Reshaping a nanobody against an acyl carrier protein

A surface that mixes oily side chains with acidic ones poses a double problem: a binder must cover the hydrocarbon without stranding the charges away from water. The site here, a stretch of helices and loops on an acyl carrier protein from Streptomycetaceae, was such a surface. All structures and binding effects below were predicted by computation, and none should be taken as a laboratory result.

The target: MIGEELQTVIRNQAPDLSEGRPLTADDKLLDLGIDSLGLVELIINIEESFSIVIPDEDMLADNFTSVGTVADLVERIKATSR

The starting nanobody: QVQLVETGGGLVQAGGSLRLSCVASGGGYHILRMGWFRQAPGKERDFVAGIRILSGRTYYQDSVKGRFTISRDNAKNTVYLQMNSLKPEDTAVYYCKAIAIRIGADIDLDAVWGRGTLVTVSS

Backbone model:
């Protein structure tokens, strides 16, 4: 399940995505048009929107391959930081 | 690729101040974060201070809040650590760290460390 807040943050970095198309866990960030600069901005916006700090050890490419992996990362950090 | 060089370490008496610098060089990357870690003899490397490069937001270990200030000069690709009211327990090798993403089609995140600079605080 991809929450609305995360979908909004991701859509802001995905200019070619149709407004009505729901994001799914299998959607790859690169396929959404999120390149290296888009990922920098996505990470910043995630930390601000969720009021979390992504630990340096979680700054790994594998955590940012798809919408689902990003959602899993965010939920794990929220659970440990409240 | 990206290289980090720390300067500014040295010997200082308790209560004194030092300013560390970390210069990032090399092309082909976006730096997301820079920060300082320290390692005292026989201890693990501990976070000291960090800065998000684009937003400027700063983060500090509780033991250094109010005494240390991290800042940036993006034009020089440099971050600074101003260390005031130094205590003997601040004695450590201070390392600069960066999290960088390579410019390109692939998502490629790297953690990069400097060689470290020794800070000794005598009582």
């Amino acid at each position: 399940m991809i929450g609305e807040e995360l979908q909004t943050v991701i859509r802001n970095q995905a200019p070619d995505l149709s407004e009505g198309r729901p994001l799914t866990a299998d959607d790859k960030l690169l396929d959404l048009g999120i390149d290296s600069l888009g990922l920098v901005e996505l990470i910043i916006n995630i930390e601000e929107s969720f009021s979390i700090v992504i630990p340096d050890e979680d700054m790994l490419a594998d955590n940012f391959t798809s919408v689902g992996t990003v959602a899993d990362l965010v939920e794990r950090i929220k659970a440990t930081s409240r | 690729q990206v290289q980090l060089v720390e300067t500014g370490g040295g010997l200082v008496q308790a209560g004194g101040s030092l300013r560390l610098s970390c210069v990032a060089s090399g092309g082909g990357y976006h730096i997301l974060r820079m920060g300082w870690f320290r390692q005292a003899p026989g201890k693990e490397r501990d976070f000291v201070a960090g800065i998000r490069i684009l937003s400027g937001r700063t983060y500090y270990q509780d033991s250094v809040k109010g005494r240390f200030t991290i800042s940036r000069d993006n034009a020089k690709n440099t971050v600074y650590l101003q260390m005031n009211s130094l205590k003997p327990e601040d004695t450590a090798v201070y390392y600069c760290k960066a999290i960088a993403i390579r410019i390109g089609a692939d998502i490629d995140l790297d953690a990069v460390w400097g060689r470290g600079t020794l800070v000794t605080v005598s009582s």

Residues are numbered sequentially along each chain, not by an antibody convention. At the start, the binder's Arg33 in CDR1 formed salt bridges with the target's Glu47 and Asp56 and a hydrogen bond to the backbone of Ile54. CDR2 lay along the target's Val40, Ile44 and Val53, while CDR3 spread over Leu30, Leu39 and Met59. Each variant was built from, and compared with, the best design so far, called the incumbent. Mutations always refer to the binder.

The variant R52N/A100V ranked better and became the incumbent. In CDR2, Asn52 replaced a salt bridge to the target's Glu47 with a hydrogen bond, while position 100 in CDR3 had no lasting contact before or after. The binder's Leu32 also gained packing against the target's Ile43 and Met59. With Arg33 already serving Glu47, another arginine may have been unnecessary, although neither mutation could be credited alone.

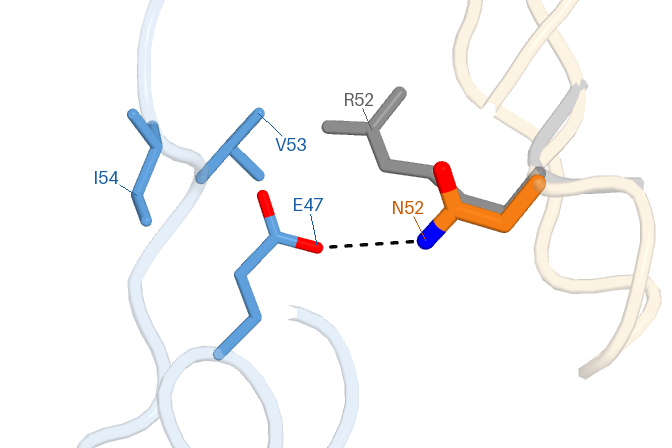
R52N beside the target's Glu47, Val53 and Ile54, with the old side chain gray, the new one orange and target residues blue. These views use one predicted model apiece and draw its polar contacts as dashes; some don't hold up in repeat predictions, and the text doesn't count them.

R33P/R102S/D108F/L109N ranked far worse. No reliable complex was predicted, so the new contacts were unknown. Proline could not supply Arg33's salt bridges, and asparagine put a polar group where Leu109 had rested on the target's Met59 and Ala61. Either seemed a likelier cause than changing Arg102 or Asp108, which had made little or no contact.

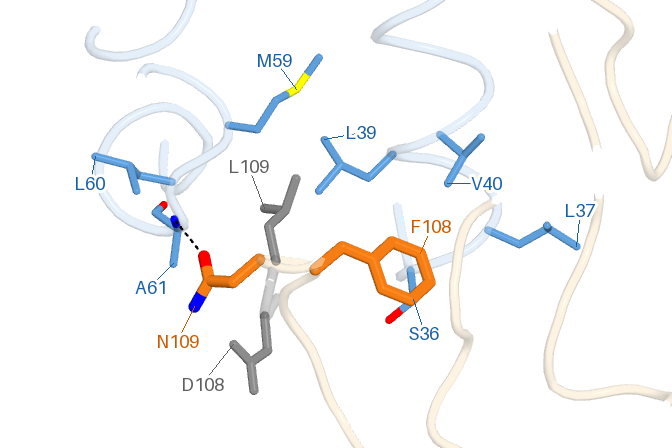
L109N and D108F, with target residues including Leu39, Met59, Leu60 and Ala61.

With R33K/Y59E, the design ranked worse. Lys33 kept the links to the target's Asp56 and Ile54 backbone but lost Glu47, plausibly because a compact ammonium group cannot span partners as arginine's broad guanidinium can. In CDR2, Glu59 gave up most of the tyrosine's packing on the target's Val53 and added negative charge facing an acidic protein.

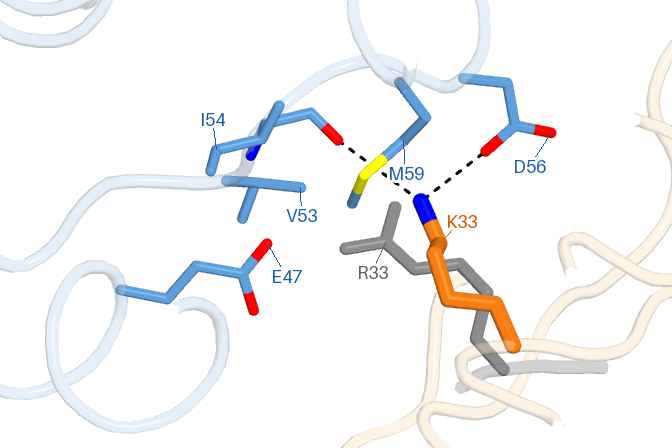
R33K among the target's Glu47, Ile54, Asp56 and Met59.

R102H/I103Y ranked about the same and was not kept. Both CDR3 positions only grazed the target's Ser36, before and after, so the rings found no new surface to cover.

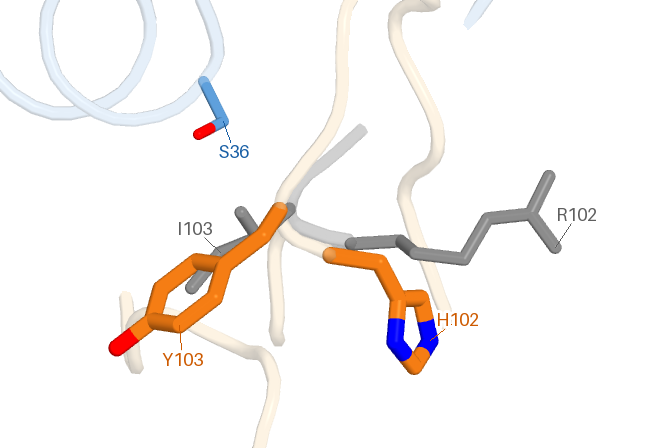
R102H and I103Y near the target's Ser36.

Y59L also left the ranking essentially unchanged, and the incumbent stayed. Leucine lost the tyrosine's contact with the target's Val53, which suggested that this packing mattered little. The earlier setback from R33K/Y59E therefore probably came from the lysine or the added negative charge.

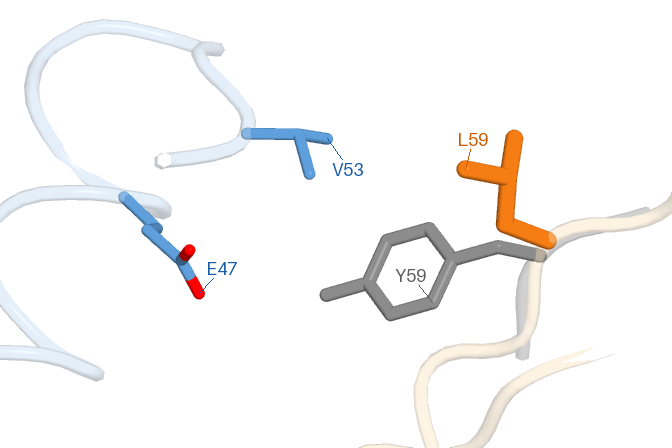
Y59L with the target's Glu47 and Val53.

The single mutation L32Q ranked better and was carried forward. In CDR1, Leu32 had packed against the target's Val40, Ile43 and Met59. Glutamine let go of Met59, kept the others and added a hydrogen bond to the backbone of Val40. Elsewhere, the binder's Ser55 settled against the target's Ile44. A flexible side chain with a polar tip apparently suited a spot where helix backbone was accessible between hydrophobic residues.

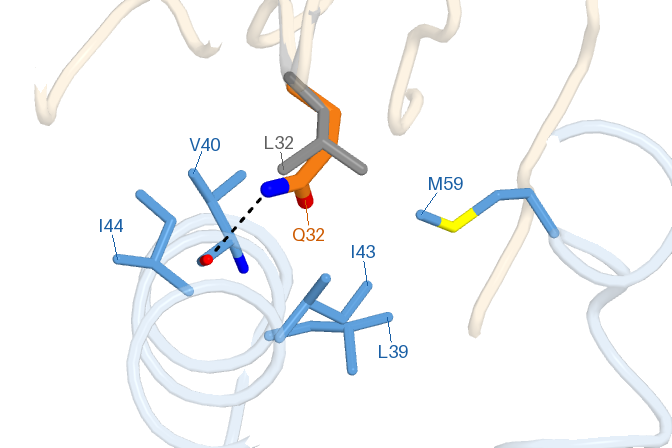
L32Q beside the target's Val40, Ile43 and Met59.

I101M/I103V ranked worse than this new incumbent. Met101 touched the same target residues as the isoleucine had, Ser36, Leu39 and Val40, and Val103 still only brushed Ser36. Neighboring contacts were traded in both directions, leaving no clear explanation, though methionine's greater flexibility may have carried a cost.

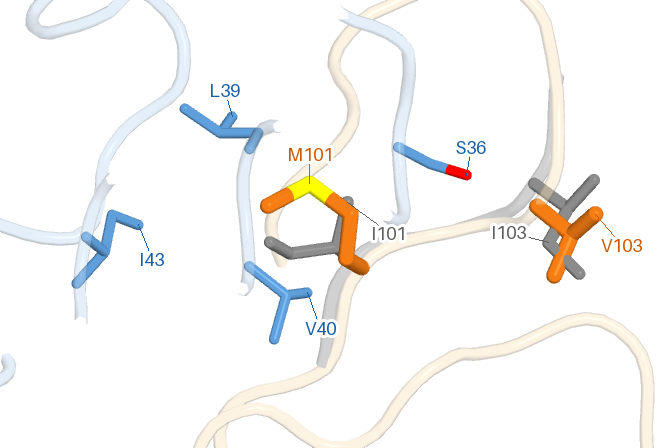
I101M and I103V with the target's Ser36, Leu39, Val40 and Ile43.

A far worse ranking followed R33V/S55G/D106S/I107T, which could not be placed on the target with confidence. Valine removed Arg33's charge and reach. Glycine dropped the side chain that had touched the target's Ile44, and threonine made position 107 more polar where it had met Leu30, Ala61 and Phe64. Asp106 had been marginal. Losing Arg33 was again a suspect, but not the only one.

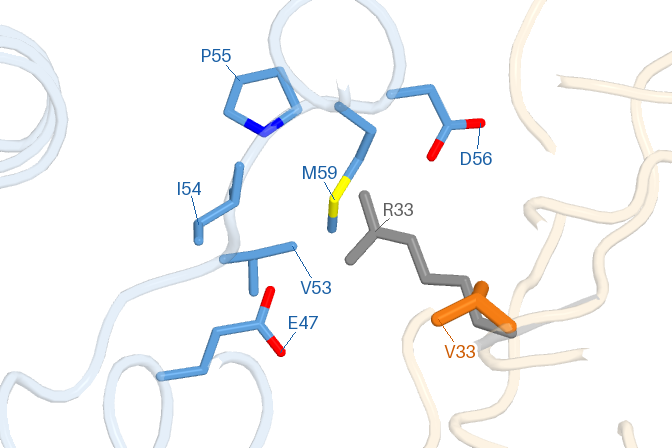
R33V, laid onto the earlier design's pose, with the target's Glu47, Ile54 and Asp56.

S55N ranked level with the incumbent and was set aside. Asn55 stayed against the target's Ile44 and added a hydrogen bond to Glu48. An exposed hydrogen bond often just replaces one made to water, which may be why it brought no predicted gain.

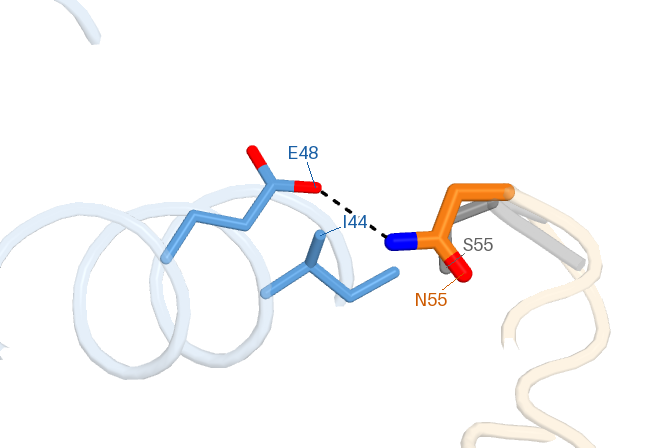
S55N next to the target's Ile44 and Glu48.

Q32H ranked far worse. Histidine touched more of the target, adding Ile44 and Met59 to Val40 and Ile43, but lost the hydrogen bond to the Val40 backbone. Since leucine had also lacked that bond, its absence was unlikely to be the whole story. The rigid polar ring probably fitted poorly among these hydrophobic side chains.

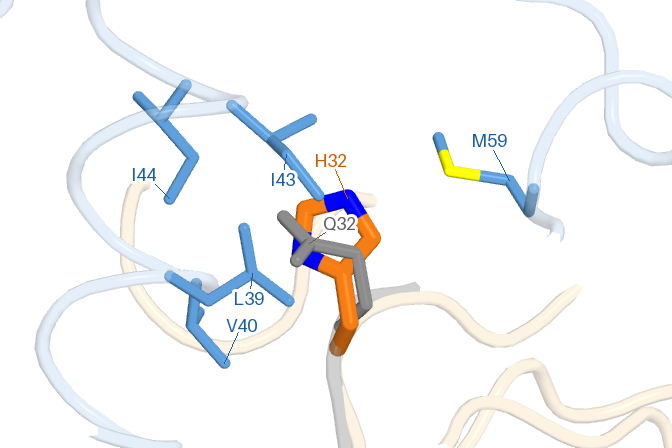
Q32H among the target's Val40, Ile43, Ile44 and Met59.

I103V/L109I ranked better and took over as the incumbent. Where Ile103 had hardly reached the target, Val103 now packed against Leu30, Asp35, Ser36 and Leu39, and its backbone formed a hydrogen bond to Ser36. Ile109 kept the target's Met59, Ala61 and Phe64 while exchanging Leu39 for Leu60. The same valine had made no such contacts alongside Met101, so its fit seemed to depend on the rest of CDR3.

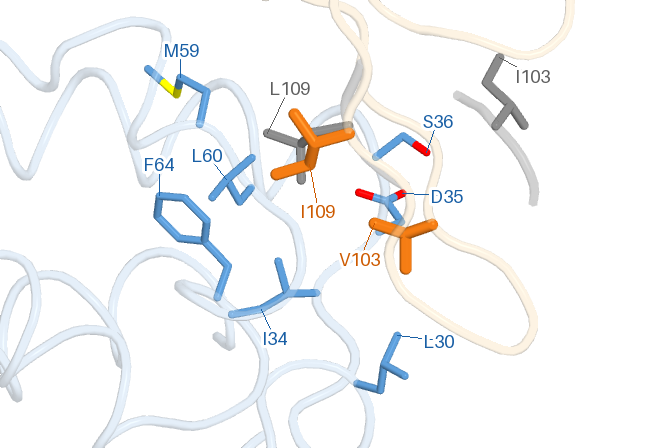
L109I and I103V with the target's Leu30, Asp35, Ser36, Met59, Leu60 and Phe64.

The combination N52G/S55Y/K97F/R102G ranked far worse. Gly52 lost the hydrogen bond to the target's Glu47, and Phe97 in CDR3 lay against Asp56 without the lysine's salt bridge. Tyr55 remained on Ile44 and Gly102 stayed peripheral, but the binder's Val103 lost its backbone bond to Ser36. Covering a carboxylate with a nonpolar ring was one likely cost, and the glycines may have loosened their loops.

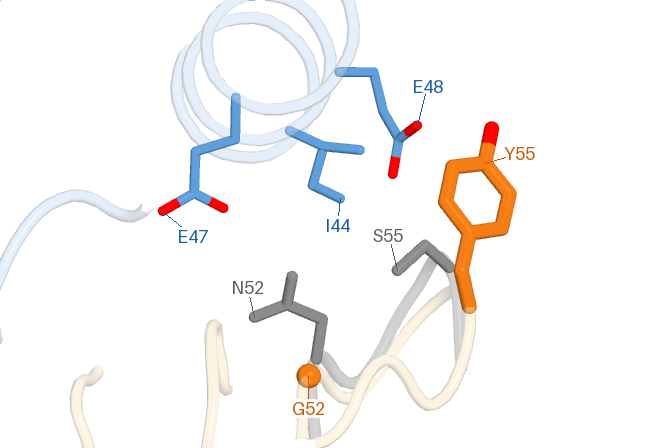
S55Y and N52G with the target's Ile44, Glu47 and Glu48.

Y29F/H30K/N52T/A105D ranked better, and all of its mutations were retained. Thr52 exchanged the hydrogen bond to the target's Glu47 for packing on Ile44, a use for its methyl group. In CDR1, Lys30 lay against Ser36 and Leu37 as histidine had, and position 29 remained out of contact. Asp105, like the alanine, only skimmed the target's Leu30. The clearest change was at position 52, but the gain could not be assigned to it.

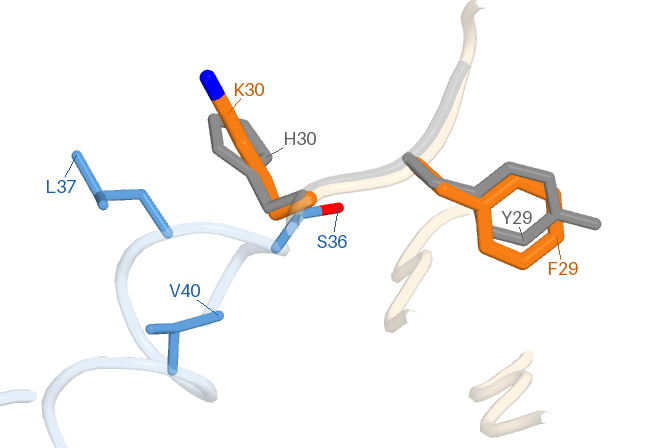
H30K and Y29F with the target's Ser36, Leu37 and Val40.

For L54V/S55Y/K97D/D105N, the ranking was far worse. The shorter Val54 kept the target's Ile44 but no longer reached Val40 or Glu41. Asp97 put a negative charge beside the target's Asp56, presumably turning attraction into repulsion. Contacts at positions 55 and 105 were unchanged, although Tyr55 had also accompanied the previous loss of Lys97 and could not be cleared.

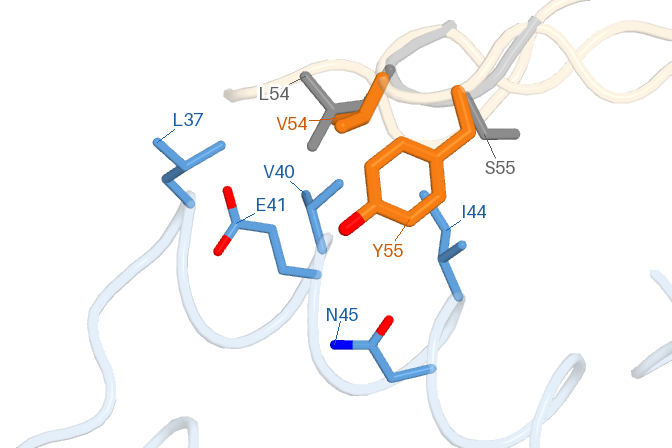
L54V and S55Y with the target's Val40, Glu41 and Ile44.

R33Y/D106N ranked far worse as well, with no dependable binding arrangement predicted. Asp106 had scarcely touched the target's Leu30, so the likelier cause was the loss of Arg33. Tyrosine can donate a hydrogen bond, but it has no positive charge to offer Glu47 and Asp56.

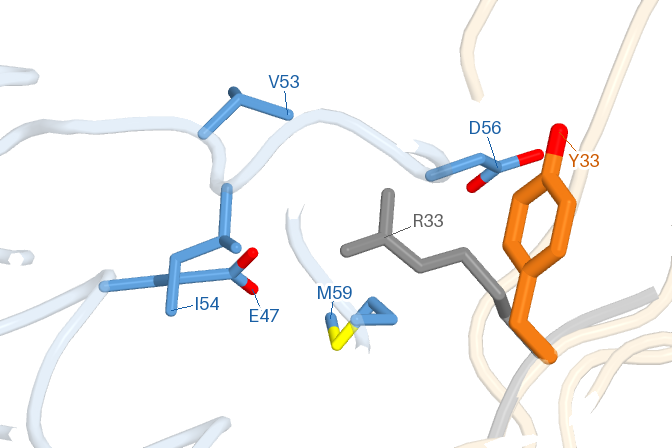
R33Y, laid onto the earlier design's pose, with the target's Glu47, Ile54 and Asp56.

On its own, I109K ranked far worse. It too left the position of the binder uncertain. Ile109 had nestled against the target's Met59, Leu60, Ala61 and Phe64, where a lysine would probably have had to bury its charge without a partner. The target's overall acidity did not make a positive charge welcome everywhere.

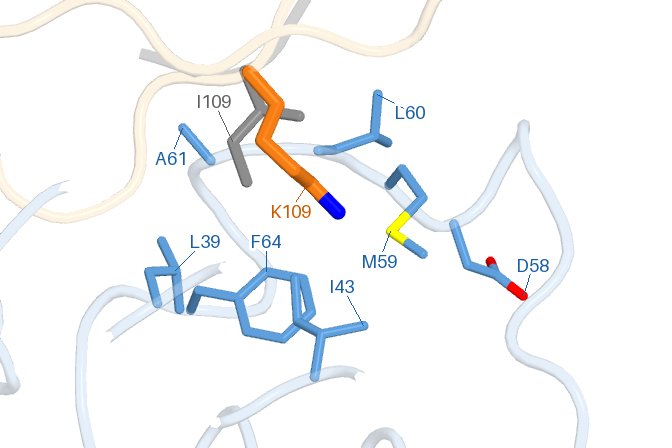
I109K, laid onto the earlier design's pose, with the target's Met59, Leu60, Ala61 and Phe64.

K30W/R57V/Y59L/I99Y ranked far worse than the incumbent. Trp30 kept the target's Ser36 and Leu37, and Tyr99 kept Asp56 and Met59 while adding a hydrogen bond to the Asp56 backbone. Val57 lost the arginine's faint contacts around Glu47, Leu59 left Val53, and the binder's Thr52 came off Ile44. Y59L alone had been harmless earlier, so crowding by the new rings or the removal of positive charges seemed more likely, but the contacts did not settle it.

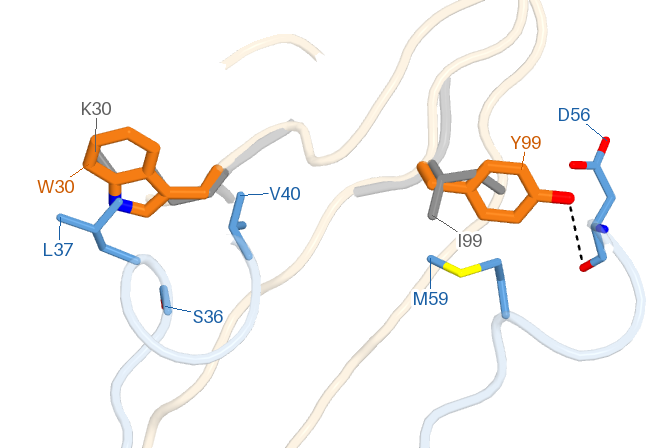
K30W and I99Y with the target's Ser36, Leu37, Asp56 and Met59.

The best design overall was the one reached with Y29F/H30K/N52T/A105D. It ranked far better than the start, had a confidently predicted interface, and differed from the original by Y29F/H30K/L32Q/R52T/A100V/I103V/A105D/L109I.

Its sequence: QVQLVETGGGLVQAGGSLRLSCVASGGGFKIQRMGWFRQAPGKERDFVAGITILSGRTYYQDSVKGRFTISRDNAKNTVYLQMNSLKPEDTAVYYCKAIVIRVGDDIDIDAVWGRGTLVTVSS

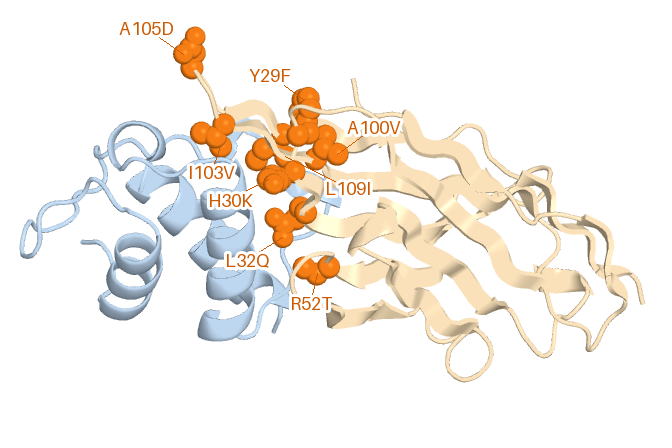
The whole final complex, with the target pale blue, the binder pale orange and side chains that differ from the start as orange spheres.

The predictions favored a binder that met the target's acids with well-placed positive charges: Arg33 spanning Glu47 and Asp56, and Lys97 beside Asp56. Every variant that replaced either fared worse, though always alongside other mutations. Against the hydrophobic surface, they favored aliphatic side chains, with Ile109 on the target's Met59 to Phe64 stretch, Ile101, Val103 and Ile107 across the region of Leu30, Ser36 and Leu39, and Leu54 with the smaller Thr52 on Ile44. At binder position 32, glutamine was preferred over leucine and especially histidine, although its backbone hydrogen bond was no longer evident in the final model.

The predictions argued against a charge at position 109, a histidine ring at 32 and, less directly, an acid or a nonpolar ring at 97. Extra contacts alone were a poor guide, and what appeared to count was whether each side chain matched the shape and polarity of the patch beneath it.